The target is a bacterial class I SAM-dependent methyltransferase.

Target sequence: MLKNSQKLLLHFDTRRRFFRRLQSAQRILDLGCGDGKNCIELRETAGHLEFYGIDLLDPKLVPGFIQYQKADLNTANLPYPDGFFDAILFVHVIEHLENPMRLGGEIHRVLKPGGKIYVETPNWISMFMPSFGFKRDQGYPFNFFDDRTHRKPWSKHGLYEFLRQDCKLHAVKAGTRRNWLKFFFDPAIMFFALLRGNRPYLVSSFWNMTGWCIYAIGTKD

Starting binder sequence: MSLARIRFYASLFARLLPIARRMFGSGAEGRQRVDWVEEMISQELEYLVLKARLGLDDDDDEVETDR

Computed backbone of the complex, before any changes:
Amino acid sequence: MLKNSQKLLLHFDTRRRFFRRLQSAQRILDLGCGDGKNCIELRETAGHLEFYGIDLLDPKLVPGFIQYQKADLNTANLPYPDGFFDAILFVHVIEHLENPMRLGGEIHRVLKPGGKIYVETPNWISMFMPSFGFKRDQGYPFNFFDDRTHRKPWSKHGLYEFLRQDCKLHAVKAGTRRNWLKFFFDPAIMFFALLRGNRPYLVSSFWNMTGWCIYAIGTKD
Amino acid sequence: MSLARIRFYASLFARLLPIARRMFGSGAEGRQRVDWVEEMISQELEYLVLKARLGLDDDDDEVETDR
């Protein structure tokens, strides 16, 4: 019952729409994969993919289905051949990097012709969001600066130009990550999450209501 | 998207600067954050202008370049 309604609700999510475009894809890179949460989520909808990941995390903490490389994205070149990936995920990583423009050439290099990248990062408006007095939780801030590892914030135009200019990609689009169906239920979800102390649901609805996340997609010719 | 709507957004965004100065304070870190807000406002307005030149609305999130 709730699983089916949750699946319908997630159908309208911006990131999930991108995932559904990957049905003909073979290889995907999660650039800054962490403990693999995005790969796990994608695997639920596209289990045929070969998953590659790169981050600074101890390999023991990364799920075994991910072909993991430990590396510092601030300095390392991507240890993959030219034209290797059908898709790249670059989700909640760019805001932690000192010079993300350096990776632009490498992203371009490892993408196949016709390959796509999905970038997601906090909207700069998150600089103004309250922290709500909750204890800081790794991974789900309310205010941009609740995460001390965040560097410069990003705008939709900034992501657009990153993909267009630094990654030399085409058919670039950028916007706000939002689930418009969920949006109509978010006030109620936040209310009950607050009553129950359910921070993940509270944060998820807050982010969806306020446009806390922005995204961009680009394609290599 | 009309020039009037771009001016509306510019006015709305410009009201964020006094708020940012109060929130982030006058130290070096605070001034850096205010500088970021100014930069972000400029970038948002540039993005709206790009949309207008492409015949898009302010809520269109698909801004594609022609080849």

All structures and binding effects described here are computed rather than measured.

## Variant 1: positions 47 and 65

Problem: The binder's Y47, in helix 2, rests against target K156, H157 and A174 and hydrogen-bonds to the A174 backbone. Its strand residue T65 touches target Y160. How would binding shift with Y to W at position 47 and T to V at position 65?

Solution: It is predicted to strengthen, and this variant becomes the current lead. W47 loses the hydrogen bond but keeps the packing and also reaches Y160. V65 still touches Y160 and pairs its backbone with target V172. Elsewhere, binder D61 engages target T176, and binder K51 no longer sits near the like-charged K156. Better nonpolar cover around Y160 may explain the gain, though neither substitution can be credited alone.

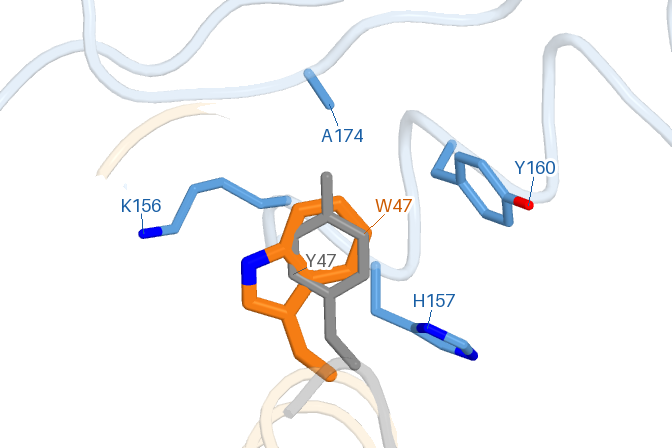
Y to W at position 47, with the old side chain gray, the new one orange, and target K156, H157, Y160 and A174 blue. In every panel, a dashed line is a polar contact in that particular model; only those that persist from model to model count as bonds in the text.

## Variant 2: position 46

Problem: Binder E46, in helix 2, lies against target H157 and hydrogen-bonds to it. Does E to R at position 46 make a better binder than the current lead?

Solution: No, they are predicted to be on par, so the lead stays. R46 keeps the packing without the hydrogen bond, which suggests that this bond adds little.

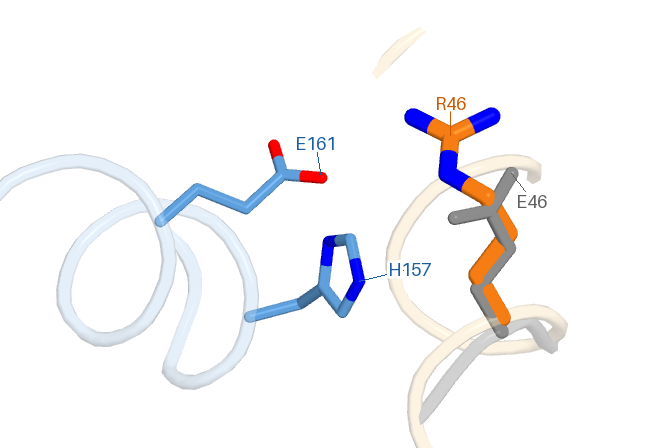
E to R at position 46, beside target H157 and E161.

## Variant 3: positions 43 and 63

Problem: Binder Q43, in helix 2, hydrogen-bonds to target S155 and touches H157. In the binder's strand, V63 pairs backbone to backbone with target A174. Would Q to F at position 43 and V to N at position 63 tighten or loosen the grip?

Solution: Loosen it, the prediction says, and both are dropped. F43 keeps touching H157 and bonds to it through its own backbone, but loses S155. N63 makes no lasting contact, and the binder shifts on the target. Phenylalanine's ring cannot replace the amide's hydrogen bond, and asparagine suits strands less than valine, so either could be responsible.

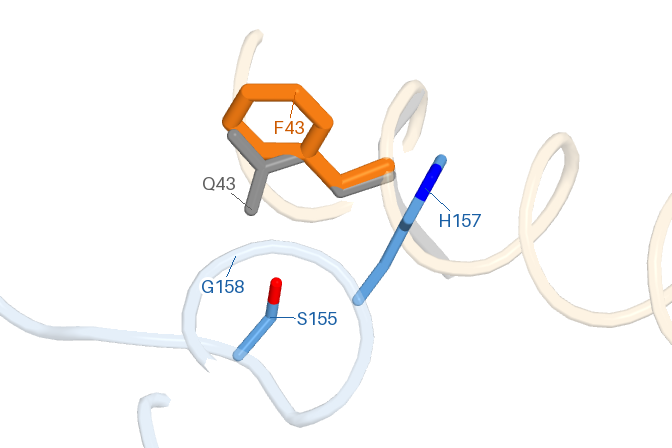
Q to F at position 43, near target S155, H157 and G158.

## Variant 4: position 66

Problem: The binder's loop residue D66 only grazes target H170 and A171. Would D to T at position 66 help or hurt the interaction?

Solution: It is predicted to help, and T66 joins the current lead. Threonine grazes the same residues, while binder D61 gains contact with target G175 and binder L16 loses it with target F128. These contacts do not clearly explain the gain.

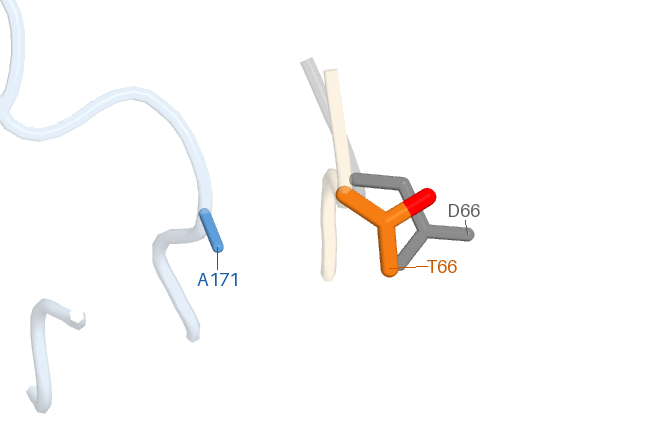
D to T at position 66, next to target A171.

## Variant 5: positions 33 and 62

Problem: Binder R33, in helix 2, leans on target F145. The binder's loop residue E62 forms salt bridges with target R17 and K173 and a hydrogen bond with Y215. How would binding shift with R to E at position 33 and E to W at position 62?

Solution: It is expected to weaken greatly, so neither is kept. E33 still touches F145, but W62 merely rests against K173, and binder D61 loses its salt bridge with target K156. Removing an acid from this positive patch is a likely cause, although E33 may contribute.

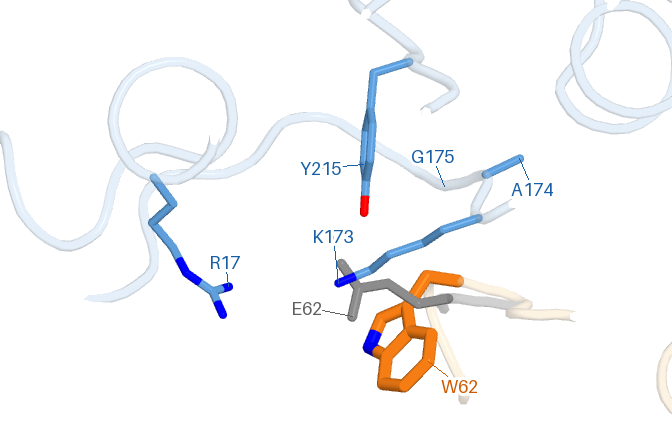
E to W at position 62, among target R17, K173, A174, G175 and Y215.

## Variant 6: positions 12 and 44

Problem: Binder L12, in helix 1, has no stable target contact, while E44, in helix 2, touches and hydrogen-bonds to target W124. Does a variant with L to I at position 12 and E to A at position 44 outperform the current lead?

Solution: No, their predicted binding is similar, and the lead stands. I12 is equally unengaged, and A44 only brushes W124. The glutamate's hydrogen bond appears dispensable.

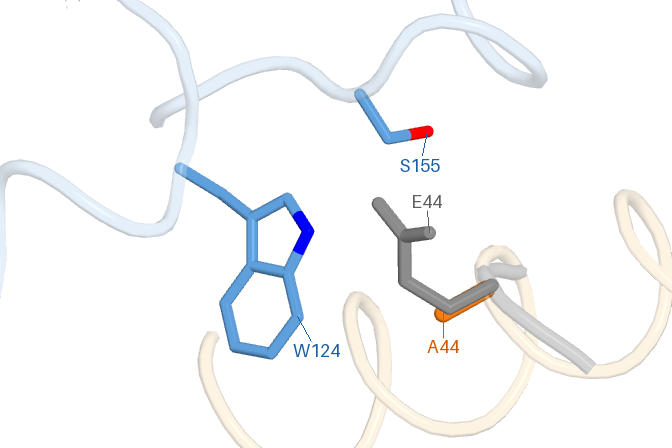
E to A at position 44, near target W124 and S155.

## Variant 7: positions 49 and 57

Problem: Neither V49, in the binder's helix 2, nor D57, in the following loop, consistently touches the target. Would V to R at position 49 and D to S at position 57 tighten or loosen the grip?

Solution: Neither, by prediction, and the pair is set aside. The new residues also find no partner, which probably explains why the charge changes matter little.

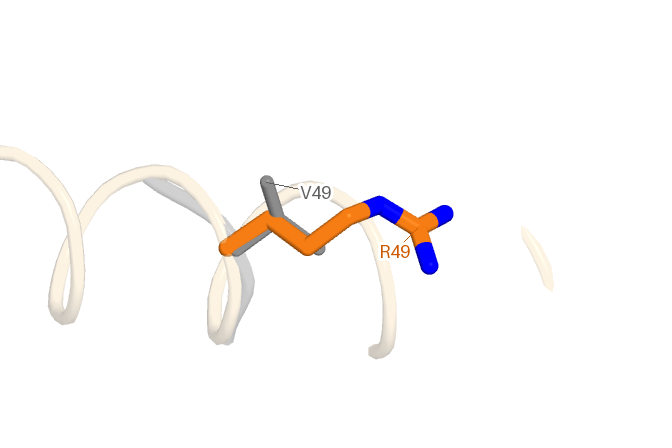
V to R at position 49, with no target residue close enough to draw.

## Variant 8: position 53

Problem: Binder R53, late in helix 2, makes no lasting target contact. Would R to E at position 53 help or hurt?

Solution: Neither, really: computed binding holds level and R53 stays. E53 is also unengaged, so the reversed charge presumably has little to act on.

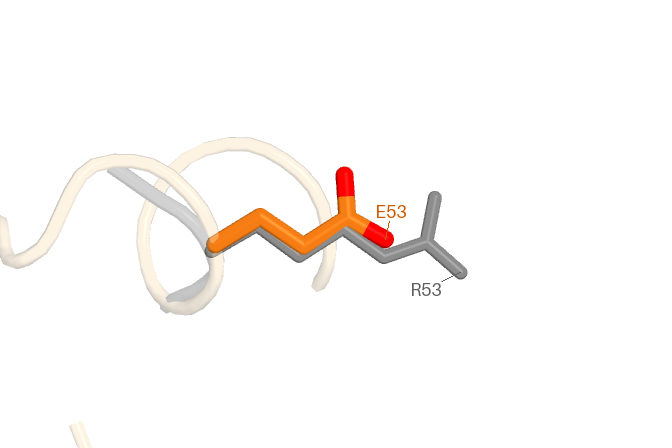
R to E at position 53, with no target residue in drawing range.

## Variant 9: position 3

Problem: Binder L3, early in helix 1, has no regular partner on the target. How would binding shift with L to E at position 3?

Solution: It is not expected to shift, and the lead is unchanged. E3 gains no partner, consistent with a position outside the interface.

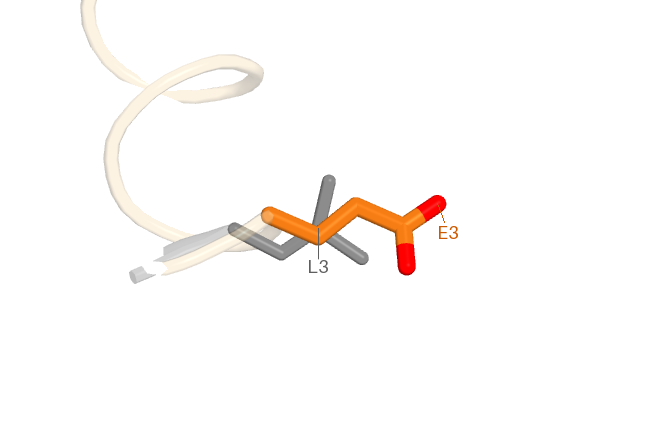
L to E at position 3, with no target residue near enough to show.

## Variant 10: positions 50 and 62

Problem: Binder L50, in helix 2, sits against target Y160, and the loop's E62 engages target R17, K173 and Y215. Do L to W at position 50 and E to W at position 62 make a better binder than the current lead?

Solution: No, the predicted binder is poorer, and both are discarded. Despite its size, W50 hardly meets Y160. W62 again gives up the salt bridges and hydrogen bond, and binder D61 loses its bonds to target K156 and T176. Added helix 1 contacts with target W124 and F128 apparently cannot compensate. Both W62 variants point to a need for the acid, though neither isolates it.

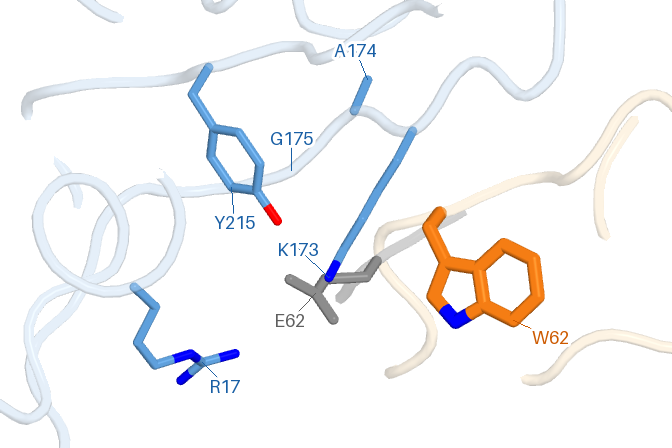
E to W at position 62, facing target R17, K173, A174, G175 and Y215.

## Variant 11: position 43

Problem: Binder Q43 hydrogen-bonds to target S155 and lies against H157. Would Q to E at position 43 tighten or loosen the grip?

Solution: Neither, as modelled, so Q43 remains. E43 keeps both interactions, probably because glutamate has nearly the same shape and can also accept a hydrogen bond.

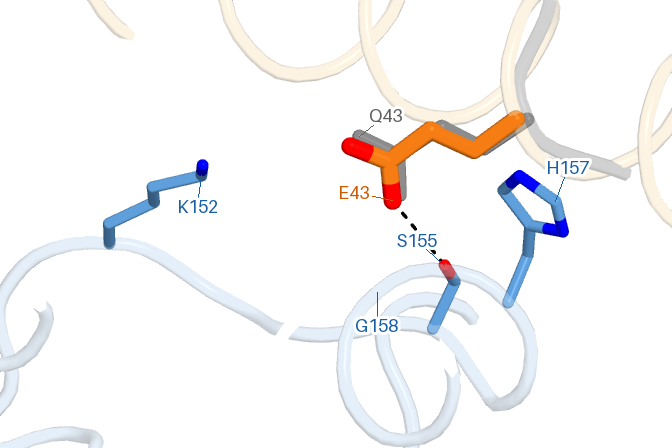
Q to E at position 43, with target K152, S155, H157 and G158.

## Variant 12: position 46

Problem: Binder E46 still touches and hydrogen-bonds to target H157. Now that the lead carries T66, would E to R at position 46 help or hurt?

Solution: Neither, according to the prediction, and E46 stays. Arginine again keeps only the packing, so its long side chain seems an adequate stand-in.

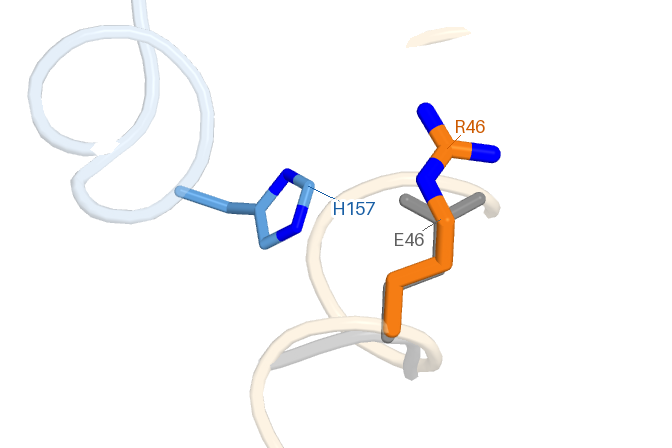
E to R at position 46, beside target H157.

## Variant 13: position 35

Problem: Binder D35, in helix 2, has no persistent target contact. How would binding shift with D to A at position 35?

Solution: Predicted binding stays about the same, and the substitution is not adopted. A35 makes no stable contact either, so there is probably nothing to lose or gain.

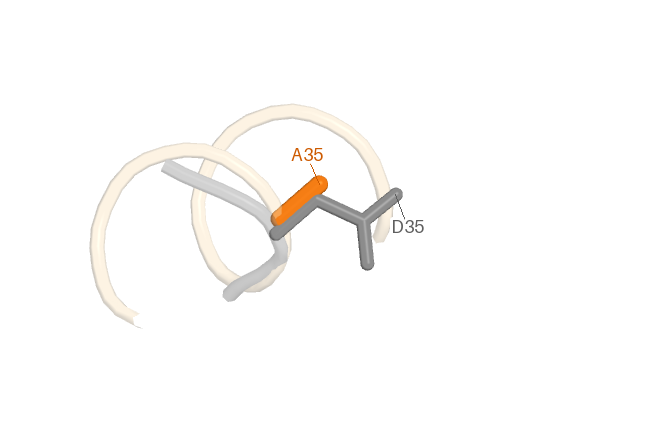
D to A at position 35, with no target residue close enough to appear.

## Variant 14: positions 43 and 44

Problem: In helix 2, binder Q43 hydrogen-bonds to target S155, and its neighbor E44 to target W124. Does combining Q to E at position 43 with E to A at position 44 improve on the current lead?

Solution: No, they are computed to be on par, and the lead holds. E43 preserves the S155 bond, A44 nearly lets go of W124, and binder L16 regains contact with target F128. The results of variants 6 and 11 seem to hold in combination.

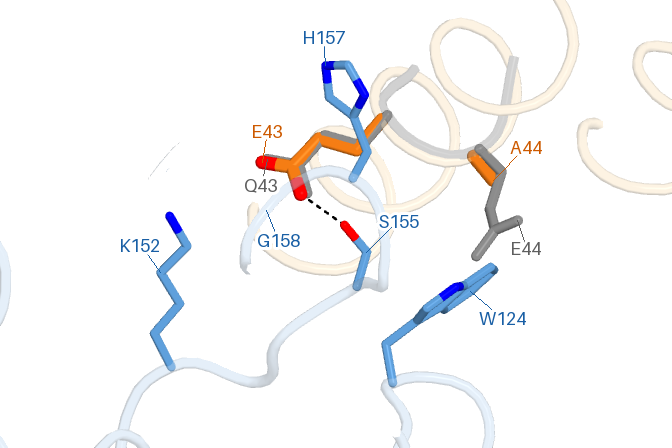
Q to E at position 43 and E to A at position 44, with target W124, K152, S155, H157 and G158.

## Variant 15: positions 40 and 50

Problem: In helix 2, binder M40 nestles among target W124, P153, W154 and S155, while binder L50 meets target Y160. Would M to R at position 40 and L to Q at position 50 tighten or loosen the grip?

Solution: The predicted grip loosens sharply, and neither is kept. R40 touches W124 and hydrogen-bonds to the P153 backbone, but loses the other packing and brings positive charge near target K152, whose salt bridge with binder E39 disappears. Q50 stays against Y160 and adds a hydrogen bond to it. A charge in a largely nonpolar site beside a lysine is the likelier cause, though Q50 may share the blame.

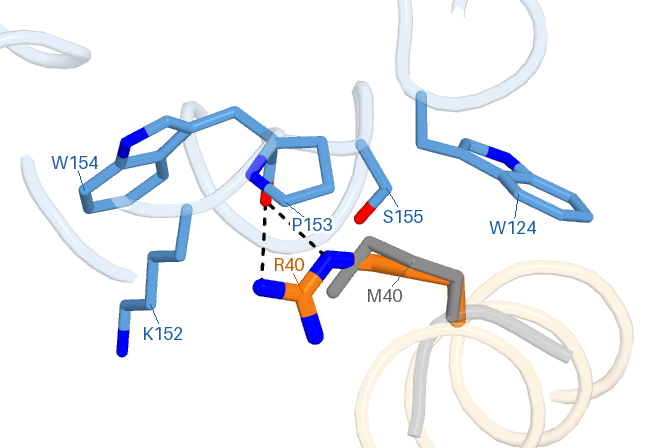
M to R at position 40, among target W124, K152, P153, W154 and S155.

## What the predictions favor

The best design overall is variant 4, which is predicted to bind better than the start. It carries Y to W at position 47, T to V at position 65 and D to T at position 66.

Final binder sequence: MSLARIRFYASLFARLLPIARRMFGSGAEGRQRVDWVEEMISQELEWLVLKARLGLDDDDDEVEVTR

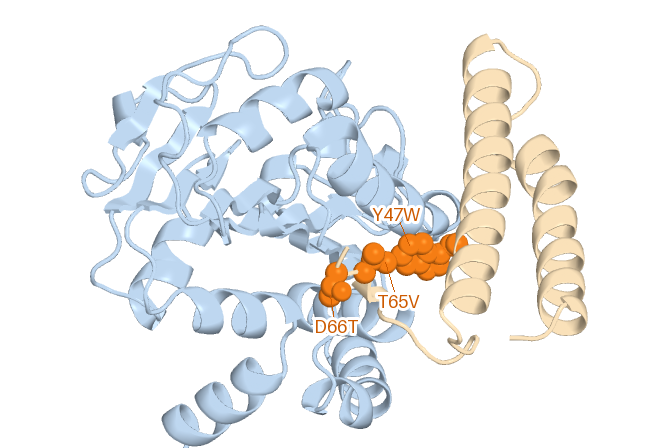
The final complex, with the target pale blue, the binder pale orange and side chains that differ from the start as orange spheres.

In the modelled interface, the binder's L16, I19, A20, M23, F24, W36 and V37 cover target W124, M127, F128 and F145. This suggests a need for nonpolar side chains, although these positions go untested. The predictions favor tryptophan at binder position 47 together with valine at 65, both against target Y160, and threonine at 66 for unclear reasons.

Paired substitutions suggest keeping a nonpolar residue at binder position 40, leucine at 50, an acid at 62 facing target R17 and K173, and a strand-forming residue at 63. Position 43 accepts glutamine or glutamate as a partner for target S155. Binder positions 44 and 46 can spare their hydrogen bonds, and the substitutions outside the interface change little. The choices to avoid, as far as these predictions can separate them, are positive charge at binder position 40, bulky aromatics replacing the polar residues at 43 and 62, and anything that unpairs the binder's strand from the target.